The binder, an antibody Fv, covered a strand-and-loop face of a DUF4160 domain-containing protein from Brevundimonas, reaching the start of a helix. Arginines and lysines lay on this surface among aromatic side chains and exposed loop backbone.

Target: MPTILQIGPYRFFFYSHEPNEPPHIHVASGRATAKVWTGTVSLARSKGFPAHELGAIIRLVRSNRELFLEAWHDHFGASPNI

Starting design: VH: DVQLVESGGGLVQPGGSRKLSCSASGFTFSSNDMHWVRQAPEKGLEWVAYIRSGGDVTYYADTVKGRFTISRDDPKNTLFLQMTSLRSEDTAMYYCVRGKDVGEVNVMDFWGQGTTLTVSS VL: DIVMTQATSSVPVTPGESVSISCRSSKSLTEEPEIIALYWFLQRPGQSPQLLIYRASRRFSGVPDRFSGSGSGTAFTLTISRLEAEDVGVYYCMQDLTDRDTFGAGTKLELK

Here is the predicted structure of the unmutated complex.
Amino acid sequence: MPTILQIGPYRFFFYSHEPNEPPHIHVASGRATAKVWTGTVSLARSKGFPAHELGAIIRLVRSNRELFLEAWHDHFGASPNI
Amino acid sequence: DVQLVESGGGLVQPGGSRKLSCSASGFTFSSNDMHWVRQAPEKGLEWVAYIRSGGDVTYYADTVKGRFTISRDDPKNTLFLQMTSLRSEDTAMYYCVRGKDVGEVNVMDFWGQGTTLTVSS
Amino acid sequence: DIVMTQATSSVPVTPGESVSISCRSSKSLTEEPEIIALYWFLQRPGQSPQLLIYRASRRFSGVPDRFSGSGSGTAFTLTISRLEAEDVGVYYCMQDLTDRDTFGAGTKLELK
Repeated sequence: MPTILQIGPYRFFFYSHEPNEPPHIHVASGRATAKVWTGTVSLARSKGFPAHELGAIIRLVRSNRELFLEAWHDHFGASPNI
Repeated sequence: DVQLVESGGGLVQPGGSRKLSCSASGFTFSSNDMHWVRQAPEKGLEWVAYIRSGGDVTYYADTVKGRFTISRDDPKNTLFLQMTSLRSEDTAMYYCVRGKDVGEVNVMDFWGQGTTLTVSS
Repeated sequence: DIVMTQATSSVPVTPGESVSISCRSSKSLTEEPEIIALYWFLQRPGQSPQLLIYRASRRFSGVPDRFSGSGSGTAFTLTISRLEAEDVGVYYCMQDLTDRDTFGAGTKLELK
């Protein structure tokens, strides 16, 4: 499961099998995890992150939206459902 | 060698307070998430509390929320559980547990020997 | 909170046999197929619990290959092949899908 970007305590990555969902990125810090839809830049689900960190994570995804979308299409093939 | 040594248990009256300690060695304590897990006599395991590396995020089981506070002193390699408003159902062996990153998950990979708290008149 | 159910509380066993222990969750633990939020622990008599299996099927470091885990969604199984006397004790399943972890009630393996 390759890391796409590391920013401070946050690791942004894909799992290997994402064929039937819109583009998204996973975020981890220790046991804390989040899933963010990269098209809409909205939280799909989270565990372990307090509200202020989720806000920071959303801002980071927004700032890197094009990077994550490009990386998604490079890994899983072009499927522009955003 | 990794060690987790719990202390501070013993006999406490209902309504009382007690602070458990866990001394860590053999690893970089400040880099690990930590948990408390308890086991009542002849019963199963119950997760109690979690604290993230850095200490700024905590979570509690509903059964202890508002009465227990998990904390850590990273320079001293020590985990704490401050317990208040103790009840007889809090009687248990309390384990200090390390959370360690293993691939994509953080797992409870090392458990201390436990310290026994007895809440009784 | 997610309820973890181990329907069998005790299983009498004989060394050399294969045995399976079941666990069910009140909610799917397979939101991501590669990260199933299911763990197995063993507590031998008089000892602290130890981790056996993570991600439903991965053996933790040092765990013998006679231990195997399987399952997805809400139904999980731990299988012990060629059981040894030291495998007796209580087996717990656990989930960490949410902020609050929960264990099953445990399944005790004891010698006949």

All structures and outcomes were computed, and none was measured in an assay. Numbering runs sequentially along each chain. Binder residues are marked heavy or light, and unmarked residues are the target's.

## Mutant 1

Light E32N replaced a CDR-L1 glutamate that formed salt bridges with K35 and R45 and packed against Y15 and H26. The predicted effect on binding was negative. The mutant could not be placed reliably, perhaps because the acid had anchored this loop.

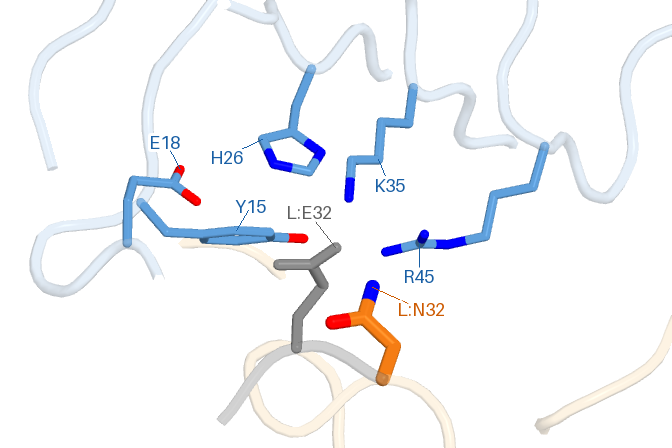
Light E32N near Y15, H26, K35 and R45, with the old side chain gray, the new one orange and target residues blue. In every panel, a dashed line is a polar contact in that particular model; a bond that most other predictions lack is treated as absent in the text.

## Mutant 2

Heavy N106Y + light I35A changed a CDR-H3 asparagine resting on G30 and R31 and a CDR-L1 isoleucine resting on Y15. Our calculations indicated that the pair strongly favored complex formation. Both new residues kept those partners. A ring may have covered the glycine and arginine better, but neither substitution was tested alone. This became the running best.

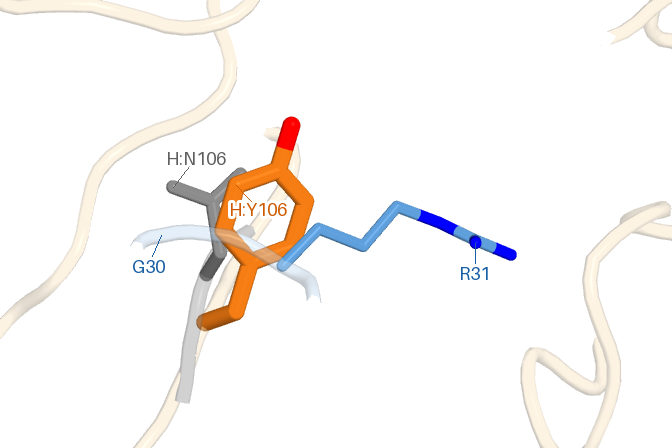
Heavy N106Y beside G30 and R31.

## Mutant 3

Heavy D101S altered a CDR-H3 aspartate that only grazed R11 and G30. Afterward, the predicted affinity was higher. The serine brushed G30 and R31, while heavy E104 gained packing on F13 and light E34 on M1, suggesting an indirect benefit as the loops settled. The substitution was carried forward.

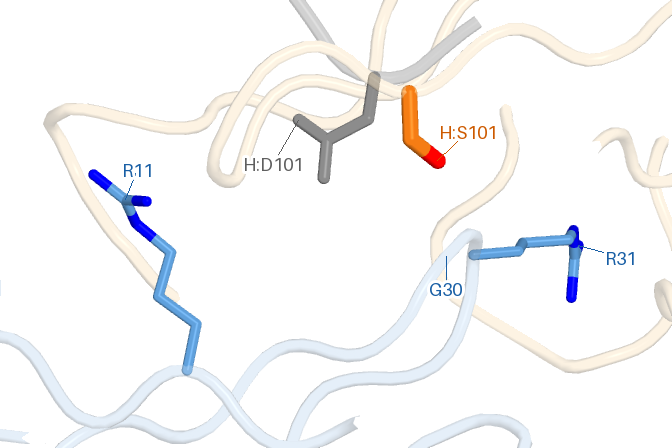
Heavy D101S near R11, G30 and R31.

## Mutant 4

Light E31D + light A35H changed a glutamate salt-bridged to R45 and the alanine against Y15. The modelled effect on binding was negative. The aspartate kept the bridge and the histidine still met Y15, but light E32 now sat near the like-charged E21. The running best was unchanged.

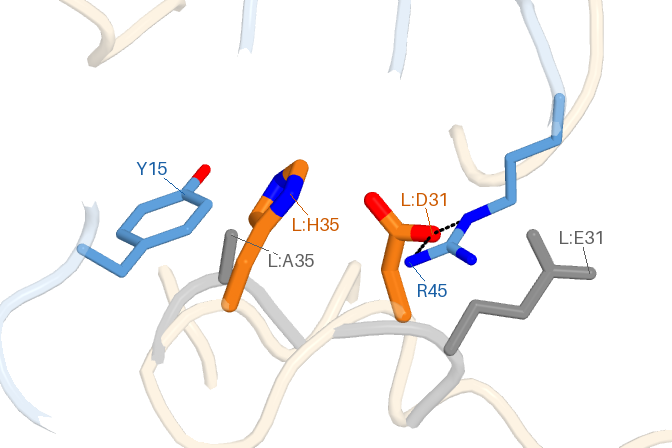
Light E31D + light A35H with Y15 and R45.

## Mutant 5

Light E34Y replaced a glutamate that packed on M1, Y15 and S16 and hydrogen-bonded to the backbone of S16 and H17. Calculations indicated that it disfavored complex formation. The tyrosine reached only Y15 and H17. A bulky, neutral ring probably suited this polar loop less well than an acid.

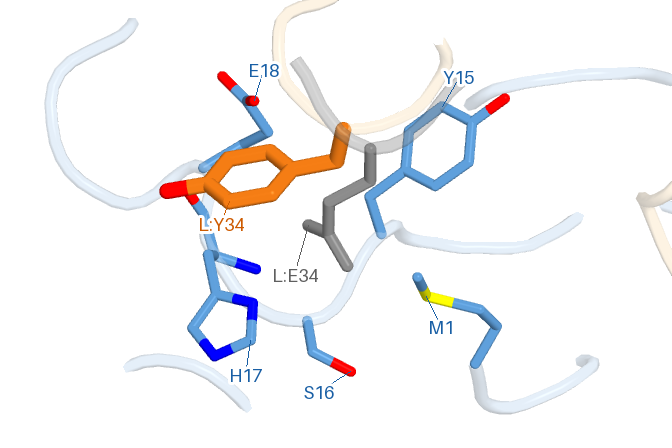
Light E34Y beside M1, Y15, S16, H17 and E18.

## Mutant 6

Light E34D shortened that same glutamate on the S16–H17 loop. The predicted affinity was about the same. The aspartate packed on Y15 and H17 and hydrogen-bonded to H17. It too had given up M1 and S16, so the tyrosine's penalty more likely came from bulk or lost charge. The glutamate stayed.

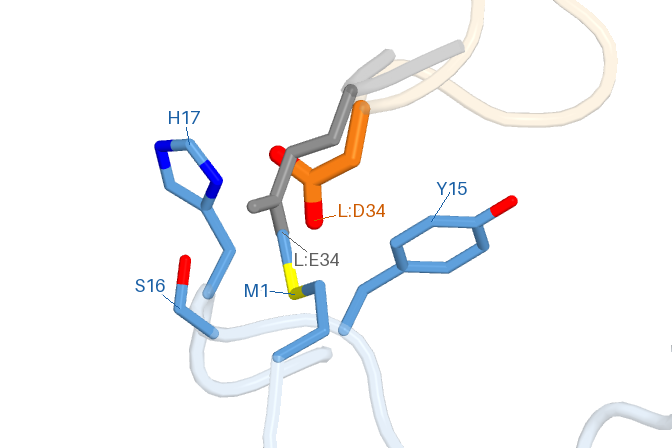
Light E34D beside M1, Y15, S16 and H17.

## Mutant 7

Light E31D, now alone, shortened the glutamate paired with R45. Its computed effect on binding was neutral. The aspartate packed on R45 and hydrogen-bonded to it through its own backbone, without the salt bridge. This pointed to light A35H, alone or in combination, as the trouble in mutant 4. The substitution was not kept.

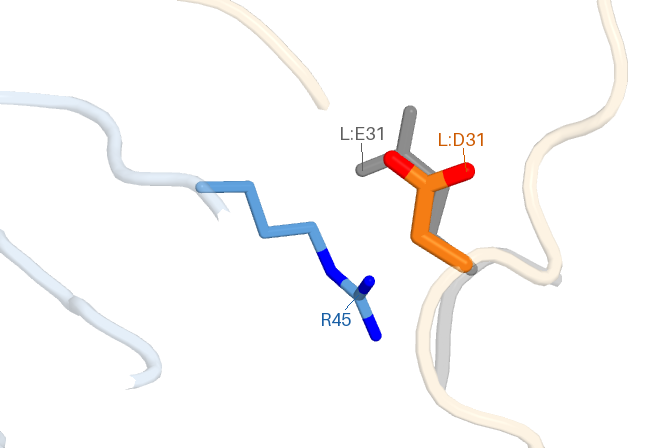
Light E31D next to R45.

## Mutant 8

Heavy Y59H replaced a CDR-H2 tyrosine that lay against G48 and hydrogen-bonded to its backbone. Our calculations indicated that it was neutral toward complex formation. The histidine only skimmed R31 and G48, and heavy D33 and light T98 lost hydrogen bonds to R31. Why this cost so little was unclear. The tyrosine was retained.

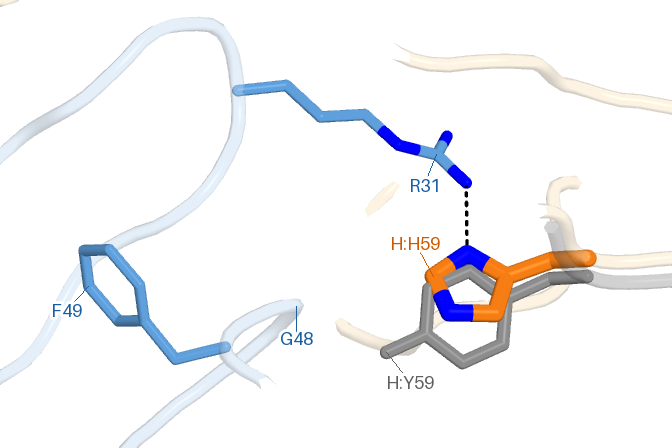
Heavy Y59H near R31, G48 and F49.

## Mutant 9

Heavy Y50V shrank a CDR-H2 tyrosine packed against R31. The modelled affinity rose. Valine still touched R31, and heavy R52 gained packing on R31 and hydrogen bonds to S29 and the G48 backbone. Heavy D56 also no longer sat close to the like-charged E53. Removing the ring seemingly gave heavy R52 room. This became the running best.

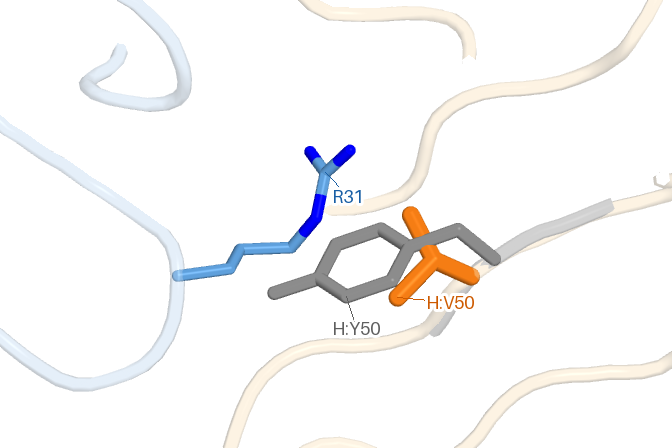
Heavy Y50V against R31.

## Mutant 10

Light E32H replaced the glutamate bridging K35 and R45. The predicted effect on binding was negative. Histidine touched Y15 and hydrogen-bonded to the H17 backbone, but both salt bridges were gone. Together with the asparagine result, this suggested that the basic patch needed a negative charge.

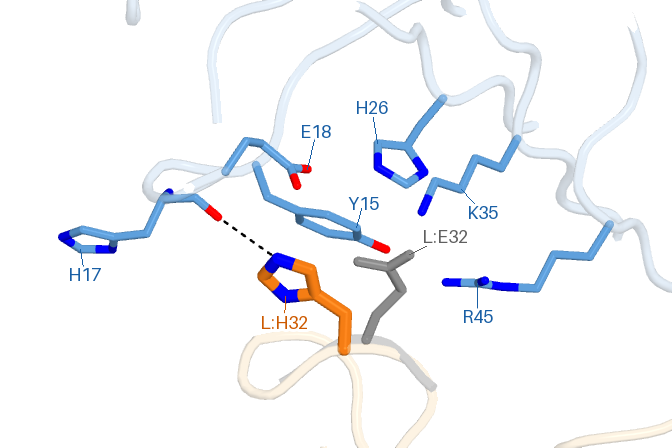
Light E32H among Y15, H17, E18, H26, K35 and R45.

## Mutant 11

Heavy Y106I exchanged the tyrosine on G30 and R31 for a branched aliphatic residue. Calculations indicated that it strongly disfavored complex formation. Isoleucine kept both partners, but heavy R52 lost its hold on S29, R31 and F49. Hydrophobicity alone apparently could not replace the flat ring.

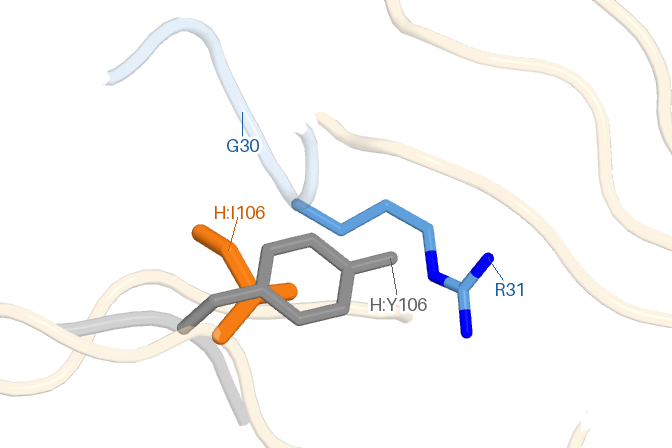
Heavy Y106I against G30 and R31.

## Mutant 12

Heavy Y106S put a small hydroxyl side chain in place of that ring on G30 and R31. The predicted affinity was lower. Serine touched the same residues, and heavy D33 and heavy R52 even gained packing. The contacts offered no clear explanation, though serine presumably covered less surface.

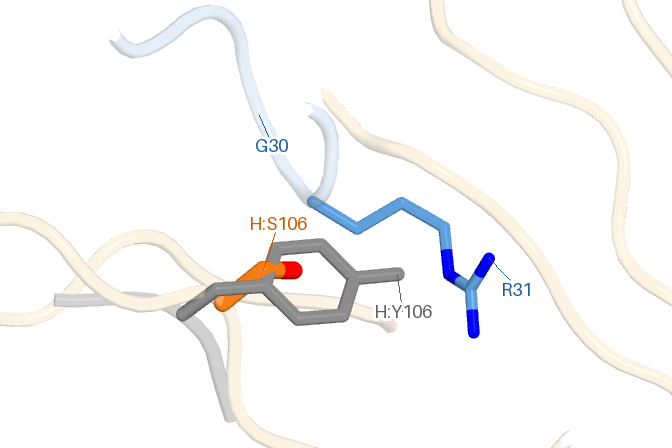
Heavy Y106S against G30 and R31.

## Mutant 13

Heavy D33R + heavy G103W changed a CDR-H1 aspartate hydrogen-bonded to the R31 backbone and a CDR-H3 glycine at the fringe of R11. The computed effect on binding was strongly negative. No dependable arrangement of the complex emerged. Positive charge near R31 or crowding by tryptophan could each have been responsible.

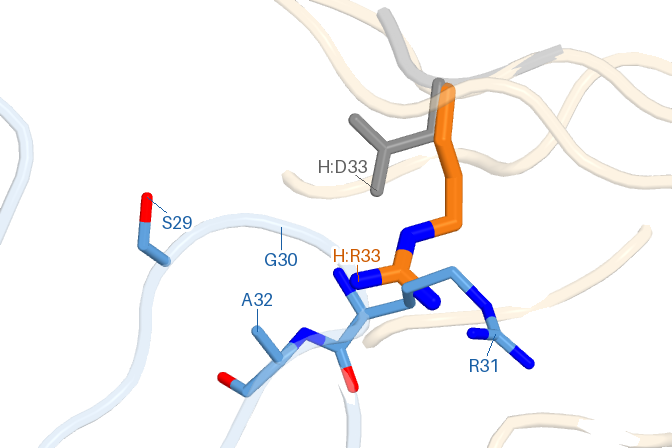
Heavy D33R, laid onto the earlier design's pose, near S29, G30, R31 and A32.

## Mutant 14

Heavy G103N added a side chain where glycine had scarcely reached R11. Our calculations indicated that it was neutral toward complex formation. The asparagine packed on R11, and heavy E104 formed a salt bridge with that arginine. These extra contacts brought no evident gain, and glycine stayed.

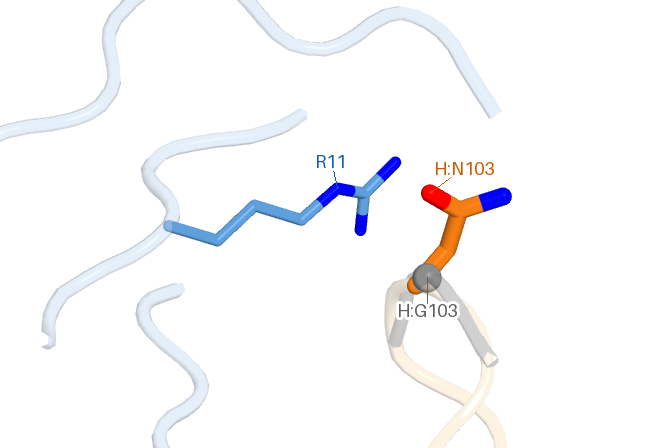
Heavy G103N beside R11.

## Mutant 15

Heavy V50N + heavy E104R changed the valine against R31 and a CDR-H3 glutamate lying on M1 and F13. The expected affinity was much lower. The asparagine nearly lost R31, and heavy R52 stopped packing on R31 and F49. The new arginine added Y15 to its contacts but brought positive charge toward R11. Either substitution might have done the damage.

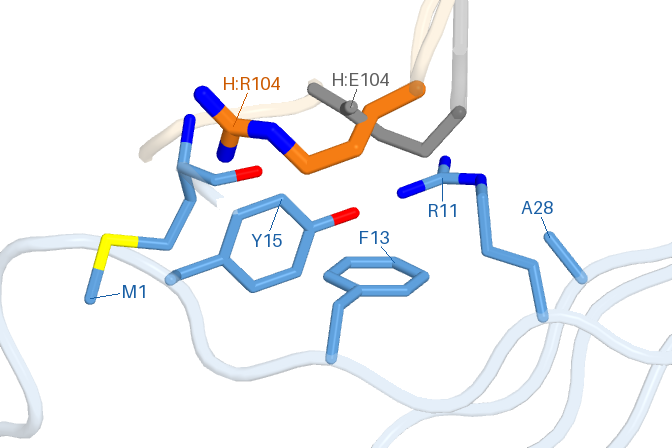
Heavy E104R among M1, R11, F13, Y15 and A28.

## Mutant 16

Heavy Y106T + light T98E changed the tyrosine on G30 and R31 and a CDR-L3 threonine in marginal contact with R31 and K47. The predicted effect on binding was strongly negative. The threonine kept the tyrosine's partners, and the glutamate made no salt bridge. Loss of the ring fitted the earlier results, although the glutamate may have contributed.

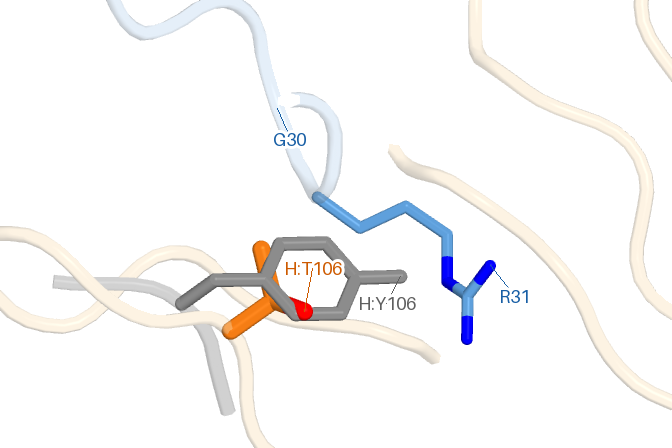
Heavy Y106T against G30 and R31.

## Mutant 17

Heavy R52G removed a CDR-H2 arginine that formed a salt bridge with E53, hydrogen-bonded to S29 and the G48 backbone, and packed on R31 and F49. Calculations indicated that it strongly disfavored complex formation. Glycine made no lasting contact, and small gains elsewhere apparently could not replace a side chain spanning two loops and the helix.

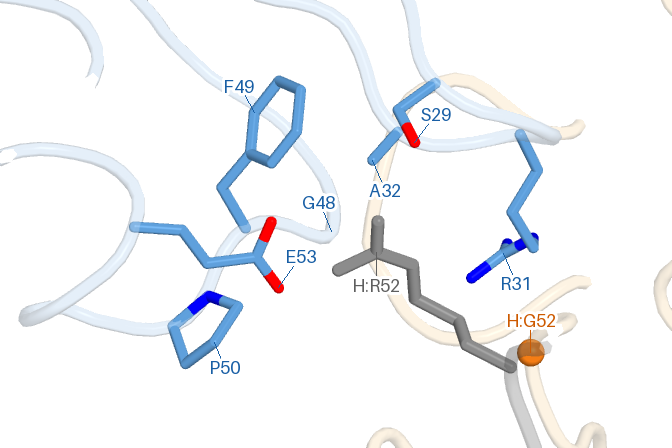
Heavy R52G near S29, R31, A32, G48, F49, P50 and E53.

## Mutant 18

Heavy V50W enlarged the valine against R31. The modelled affinity was much lower. Tryptophan still packed on R31, but heavy R52 lost the contacts it had gained when tyrosine became valine. A large ring here again appeared to obstruct that arginine.

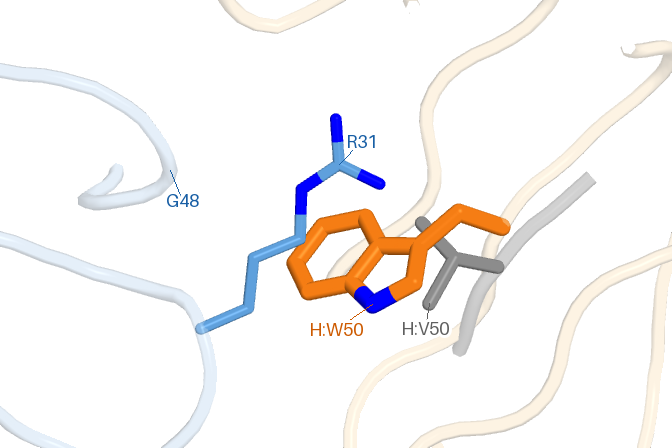
Heavy V50W near R31 and G48.

## What the predictions favored

The best design was mutant 9, carrying heavy Y50V + heavy D101S + heavy N106Y + light I35A. It was predicted to bind far better than the start, with a confidently modelled interface.

Final design: VH: DVQLVESGGGLVQPGGSRKLSCSASGFTFSSNDMHWVRQAPEKGLEWVAVIRSGGDVTYYADTVKGRFTISRDDPKNTLFLQMTSLRSEDTAMYYCVRGKSVGEVYVMDFWGQGTTLTVSS VL: DIVMTQATSSVPVTPGESVSISCRSSKSLTEEPEAIALYWFLQRPGQSPQLLIYRASRRFSGVPDRFSGSGSGTAFTLTISRLEAEDVGVYYCMQDLTDRDTFGAGTKLELK

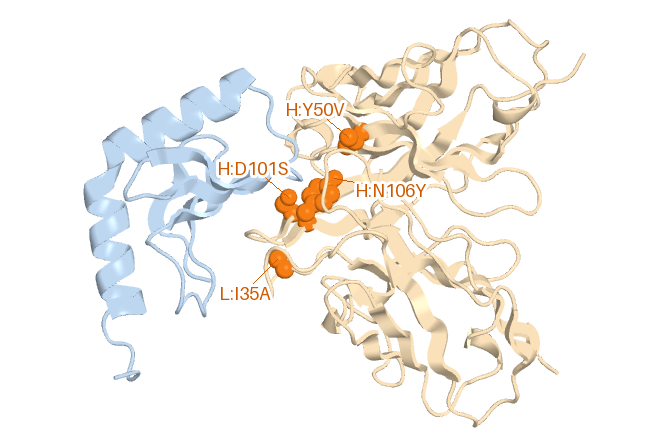
The final complex, with the target pale blue, the binder pale orange and side chains that differ from the start as orange spheres.

Around R31, the predictions favored tyrosine at heavy 106, a long arginine at heavy 52 reaching E53, and a compact nonpolar residue at heavy 50 leaving it room. Heavy D33 and light D101 also held R31, and light D96 paired with K47, though none was tested alone.

Along CDR-L1, they favored an acid at light 32 for K35 and R45, either acid at light 31 and light 34, and probably a small residue at light 35 against Y15. Serine was preferred to aspartate at heavy 101, while heavy 59 and heavy 103 tolerated modest changes.

The changes to avoid were neutralizing light 32, placing large rings at heavy 50 or light 34, and removing the heavy 106 ring or the heavy 52 side chain. Swapping acids for arginine also looked unfavorable on this basic surface, although that evidence came only from paired substitutions.